The target is a MaoC-like domain-containing protein from Mycobacteriales.

Target sequence: MNATPPSPSVYAEDFTPGQIHKLGDHTVSKAELVDFATRWDAQWFHIDEDAANQGHFRGLIASGVHTIAIAQRLLTQTMLNQWAVIAGLGFDKVRFPAPVRPGNVLTGTAQIAEITLDGTRGRVKIEMRLTDQDDHTVLYAELTIVMWQREQATTPSGGFN

Starting minibinder sequence: GDYEPQFNFNSYDEDIEMSVYPFFAVEEKDGDETYKMKILIEEYYGDKTTTYVYSFTTTIDKDGNKTFSASLEELN

All structures and binding outcomes here are computed predictions, not measurements.

## Design 1: D15K

D15K is predicted to weaken binding. It reverses a charge in a binder loop, but neither version settles reliably on the target, so contacts cannot explain the loss. The starting sequence stays.

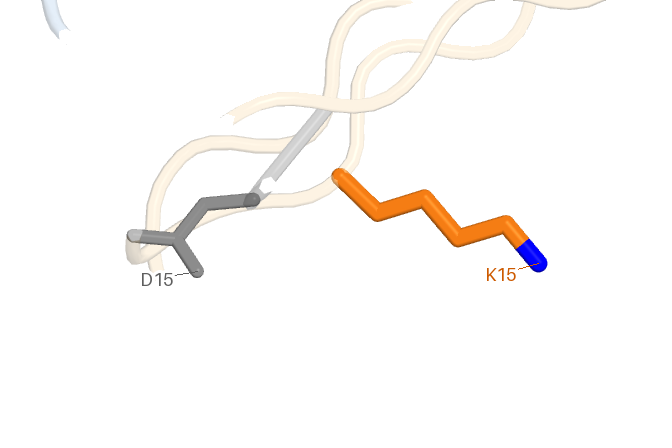
D15K with the old binder laid onto the new pose, old side chain gray and new orange; target residues, blue in other close-ups, are too distant to draw. Here and below, any dashes link polar atoms that lie close in one sampled model; the text follows the consensus of the predictions, so the two can differ.

## Design 2: T58L

With T58L, the binder's modelled hold on the target is looser. Leucine replaces a small hydroxyl-bearing side chain in the binder's third strand. Neither version has a dependable pose to interpret, and T58 stays.

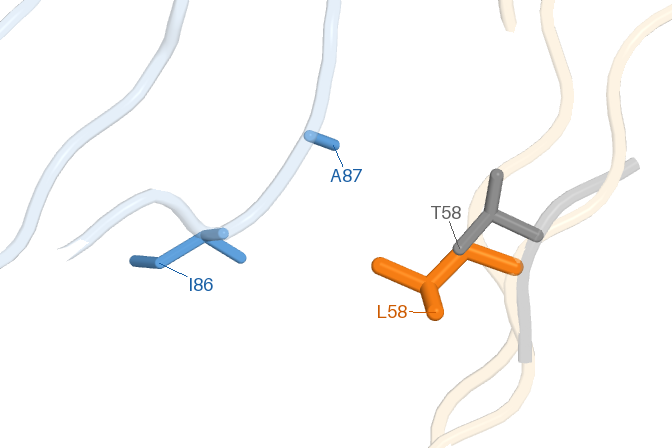
T58L with target I86 and A87, the old binder laid onto the new pose.

## Design 3: V20L

V20L outperforms the best design so far in predicted binding. The previously uncertain complex now has a defined pose: L20, in the binder's first strand, forms a backbone-to-backbone hydrogen bond with target F91 and rests against target V94. Valine offers the same backbone groups, so leucine's longer hydrophobic reach probably helps seat the strand. V20L is carried forward.

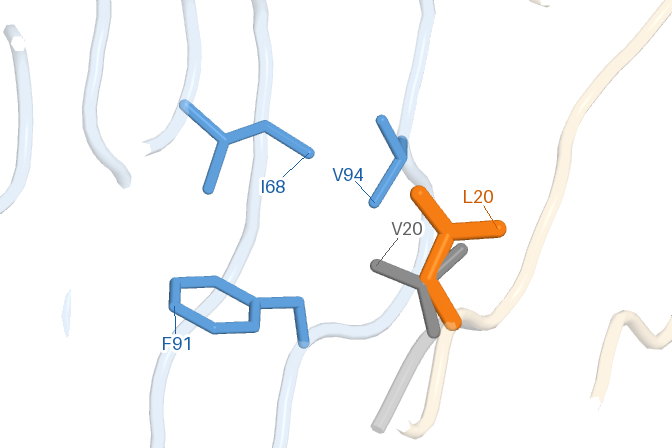
V20L with target I68, F91 and V94.

## Design 4: T58Q

Introduced into the best design so far, T58Q produces a loss in computed binding. Binder T58 hydrogen bonds to the backbone of target T38 and lies against target R39; with glutamine, the pose becomes uncertain. The longer side chain may hold its polar group too far out for that bond. T58 stays.

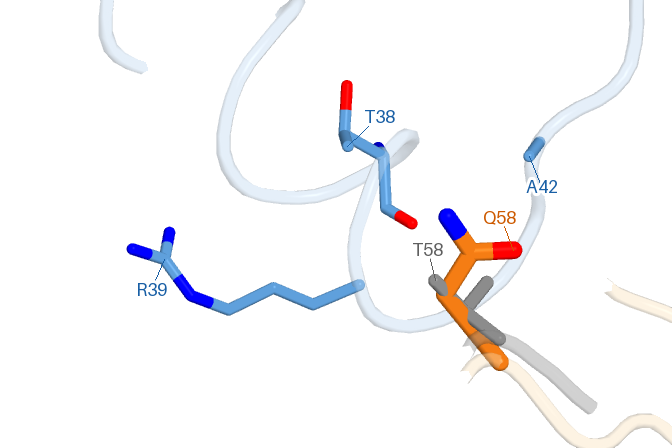
T58Q with target T38, R39 and A42.

## Design 5: K36M

K36M has essentially no effect on predicted binding. In the binder's second strand, lysine and methionine both only graze target W40, which suggests that the charge matters little to the interface. The change is not kept.

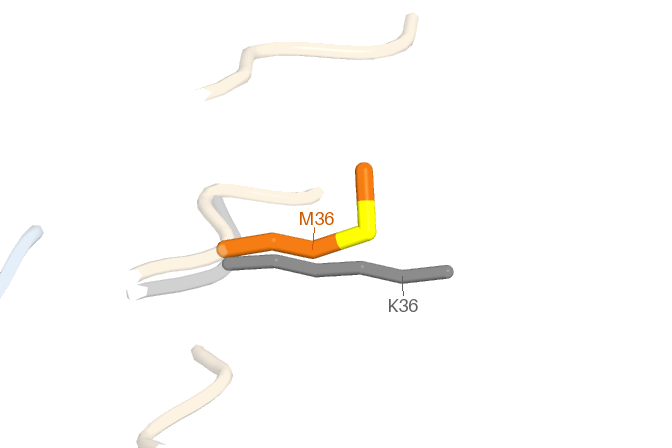
K36M, with no target residue near enough to draw.

## Design 6: P5L

P5L loosens the modelled hold. Proline in this binder loop sits against target Q43 and F45, whereas leucine loses F45 and only brushes Q43. The compact ring may both fit this surface and shape the loop, so P5 stays.

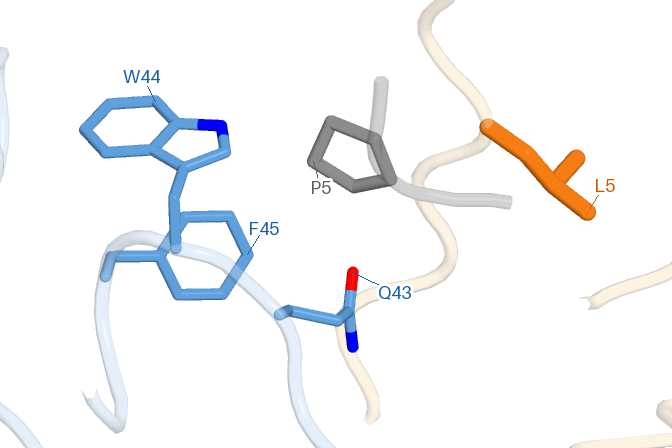
P5L with target Q43, W44 and F45.

## Design 7: N8G

N8G underperforms the best design so far in predicted binding. Binder N8 leans on target F45, and the glycine variant has no reliable placement. Removing the side chain likely sacrifices that contact and makes the loop more flexible. N8 stays.

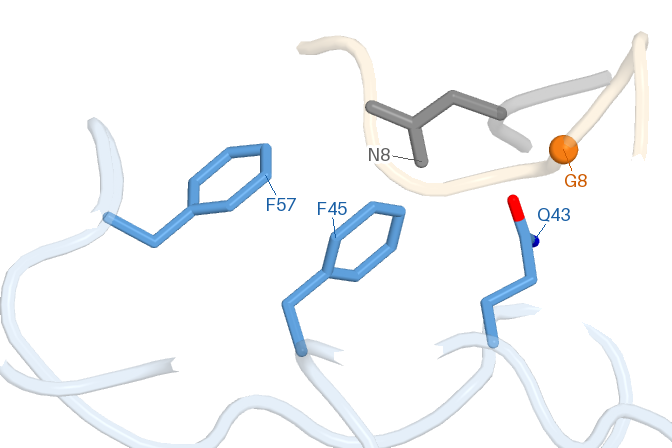
N8G with target Q43, F45 and F57.

## Design 8: K66H

Introducing K66H produces a loss in computed binding. K66, in the binder's fourth strand, lies against target T38, while histidine leaves the pose unresolved. A shorter, rigid ring may be unable to follow the surface as lysine's flexible chain does. K66 stays.

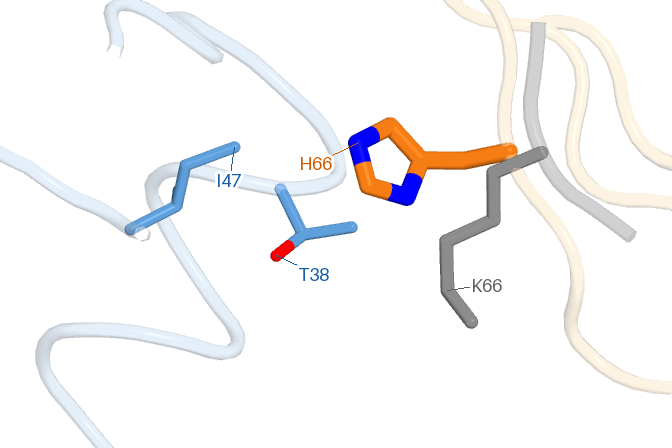
K66H with target T38 and I47.

## Design 9: F9I

F9I improves predicted binding. Phenylalanine in this binder loop contacts target V65, and isoleucine contacts target G64 instead. Binder N10 gives up packing against target I61 and gains a hydrogen bond to the backbone of target A62, while binder Y54 gains one to target Q43. The smaller side chain may let the binder settle where these polar groups align better. F9I is carried forward with V20L.

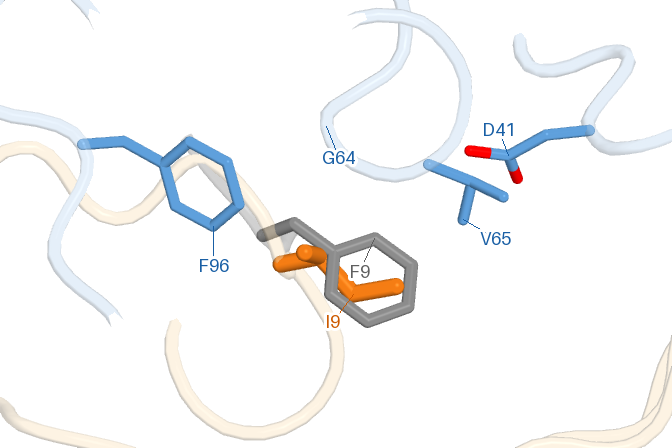
F9I with target D41, G64, V65 and F96.

## Design 10: I39Y

With I39Y, the modelled hold is far looser. I39, in the binder's second strand, makes only glancing contact with target V65, yet tyrosine leaves no dependable pose. Its bulky, polar-tipped ring may crowd the interface or disturb the binder's own packing. I39 stays.

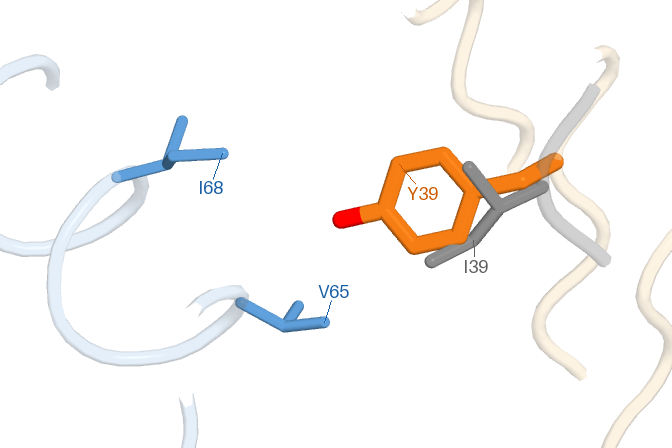
I39Y with target V65 and I68.

## Design 11: L20P

L20P falls far below the best design so far in predicted binding. Binder L20 pairs its backbone with target F91 and contacts target V94; with proline, the complex is no longer well defined. Proline lacks an amide hydrogen and fits strands poorly, so it probably disrupts that pairing. L20 stays.

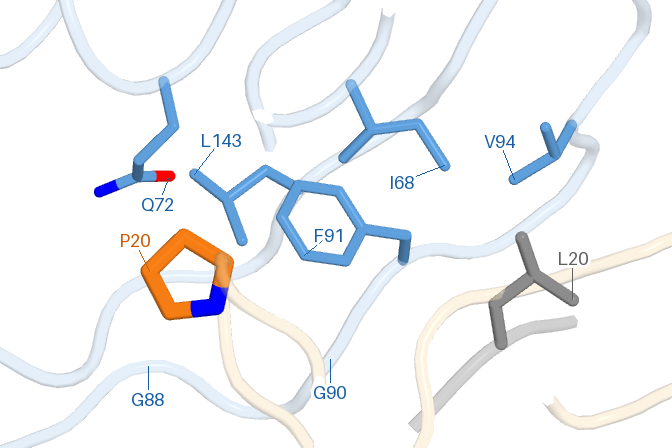
L20P laid onto the earlier design's pose, with target residues including I68, G90, F91 and V94.

## Design 12: G1F

Added to the best design so far, G1F lowers computed binding. Neither residue at the binder's N-terminus keeps a steady contact with the target, so the contacts leave this loss unexplained. G1 stays.

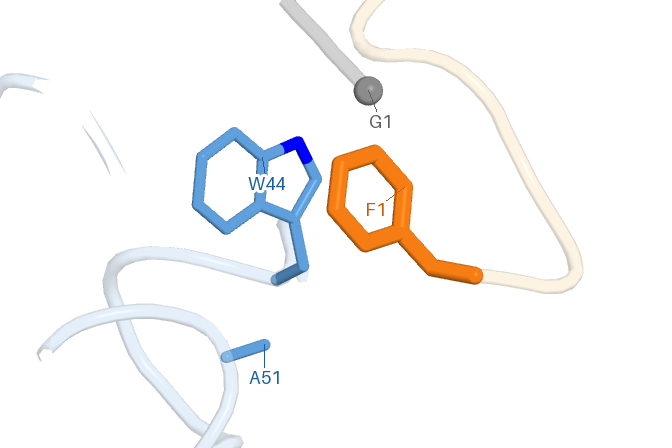
G1F with target W44 and A51, the old binder laid onto the new pose.

## Design 13: I16L

I16L is predicted to weaken binding. Isoleucine in this binder loop skims target V94 and R95, while leucine skims only R95. So faint a contact explains little, though the different branching might affect how the loop enters the first strand. I16 stays.

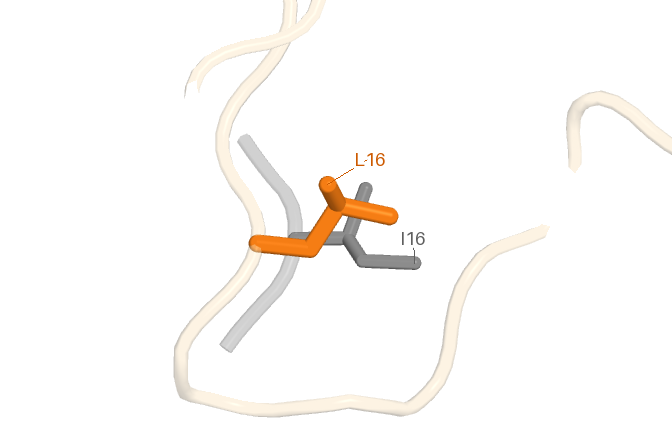
I16L, with no target residue near enough to draw.

## Design 14: N10A

N10A makes the modelled hold far tighter. Asparagine in this binder loop hydrogen bonds to the backbone of target A62 and G64; alanine instead nestles against target F96. Binder Q6 also gains contact with target W44, while binder I9 loses its contact with target G64.

A polar side chain must shed water to bond at an interface, so its hydrogen bonds are not always a net benefit. A small methyl group against an aromatic ring may suit this spot better. N10A is carried forward.

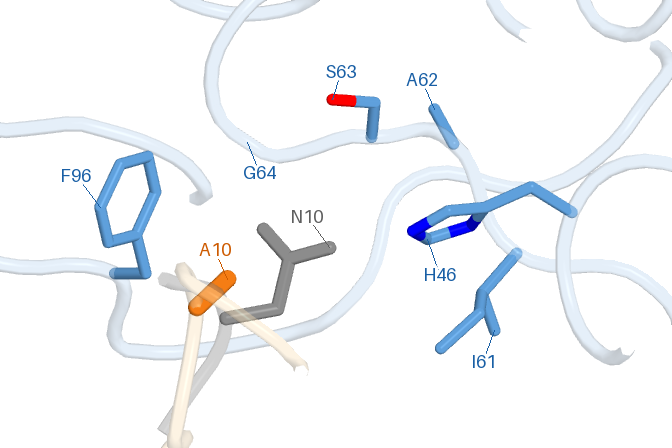
N10A with target H46, I61, A62, S63, G64 and F96.

## Design 15: F7L

F7L trails the best design so far in predicted binding. Both residues hydrogen bond to target Q43 through the binder's loop backbone, so the contacts do not account for the difference. F7 stays.

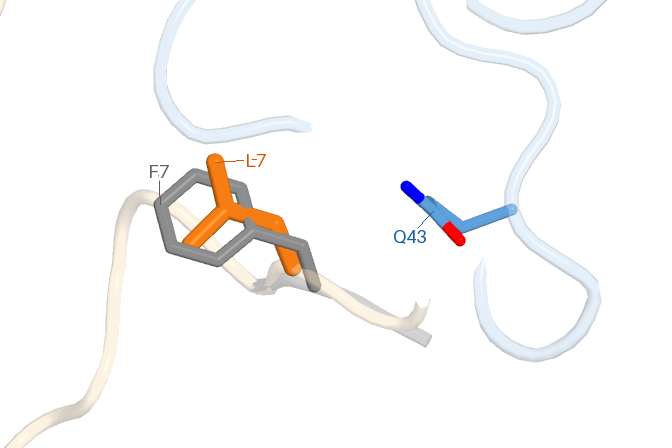
F7L with target Q43.

## Design 16: N8F

Introducing N8F produces a large loss in computed binding. Phenylalanine keeps asparagine's contact with target F45 and also reaches target F57 and I61. Binder P5 and I9 gain packing against target Q43 and F96, respectively, and binder Y35 gains a hydrogen bond to target R39.

However, binder Q6, Y12 and F68 lose their respective contacts with target W44, I61 and T38. The large ring may displace Y12 from I61 and shift the whole binder, at a cost the new contacts do not repay. N8 stays.

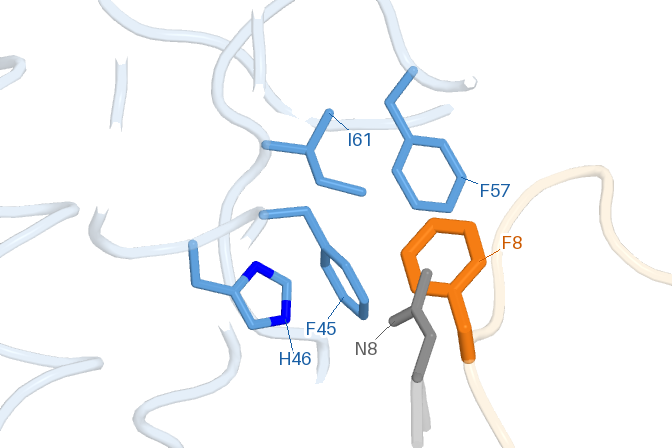
N8F with target F45, H46, F57 and I61.

## Design 17: Y21F

Y21F leaves predicted binding about the same. Y21, in the binder's first strand, rests on target G90 and hydrogen bonds to target D92. Phenylalanine only brushes these residues and target L89, suggesting that the hydroxyl brings little net benefit. The change is not kept.

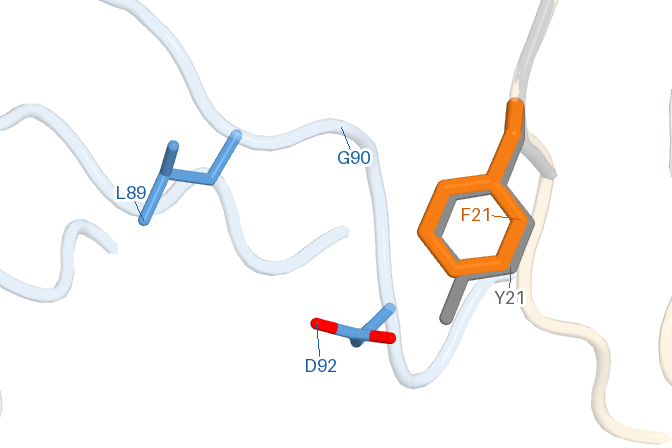
Y21F with target L89, G90 and D92.

## Design 18: E17H

With E17H, the modelled hold is looser. Both residues lie against target K93 and R95 from the binder's first strand, but only glutamate forms a salt bridge with R95. Binder M18 gains packing against target V94, apparently too little to offset losing a negative charge beside this positive patch. E17 stays.

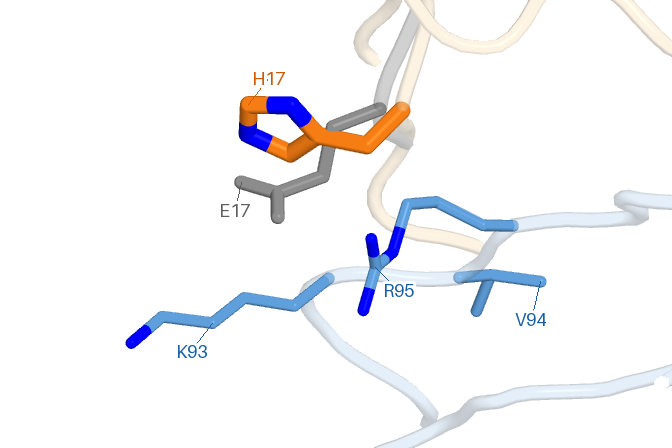
E17H with target K93, V94 and R95.

## The best design overall

Design 14, carrying V20L, F9I and N10A, is predicted to bind far better than the start and has a confidently modelled interface.

Final sequence: GDYEPQFNIASYDEDIEMSLYPFFAVEEKDGDETYKMKILIEEYYGDKTTTYVYSFTTTIDKDGNKTFSASLEELN

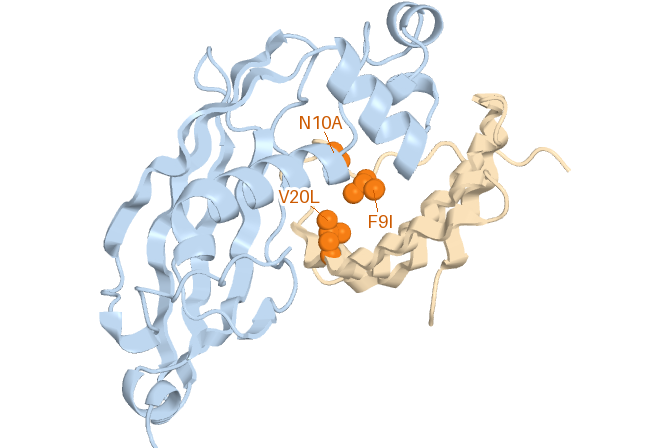
The final complex, with the target pale blue, the binder pale orange and side chains that differ from the start as orange spheres.

## What this target wants

The predictions favor a binder strand that pairs with the target backbone, through L20 to target F91 and M18 to target K93 and V94. Leucine is preferred over valine at position 20, and acidic E17 complements target R95. Position 21 accepts tyrosine or phenylalanine.

In the preceding binder loop, they favor compact side chains: proline at 5, isoleucine at 9 and especially alanine at 10, against target F96. Asparagine at 8, beside target F45, does better than either glycine or phenylalanine. Smaller is not always better, since phenylalanine beats leucine at 7.

Other modelled contacts are untested by any change. Binder Y12 spreads its ring across target F57, I61, F96, A98 and P99, while binder F24, V26, Y35, M37 and F56 gather largely hydrophobic side chains around target W40. Binder Y54 hydrogen bonds to target D41 and Q43.

Near target T38 and R39, the predictions favor keeping the binder's short, hydrogen-bonding T58 and flexible K66. Above all, they argue against proline at binder position 20 and bulky aromatic rings at 8 and 39.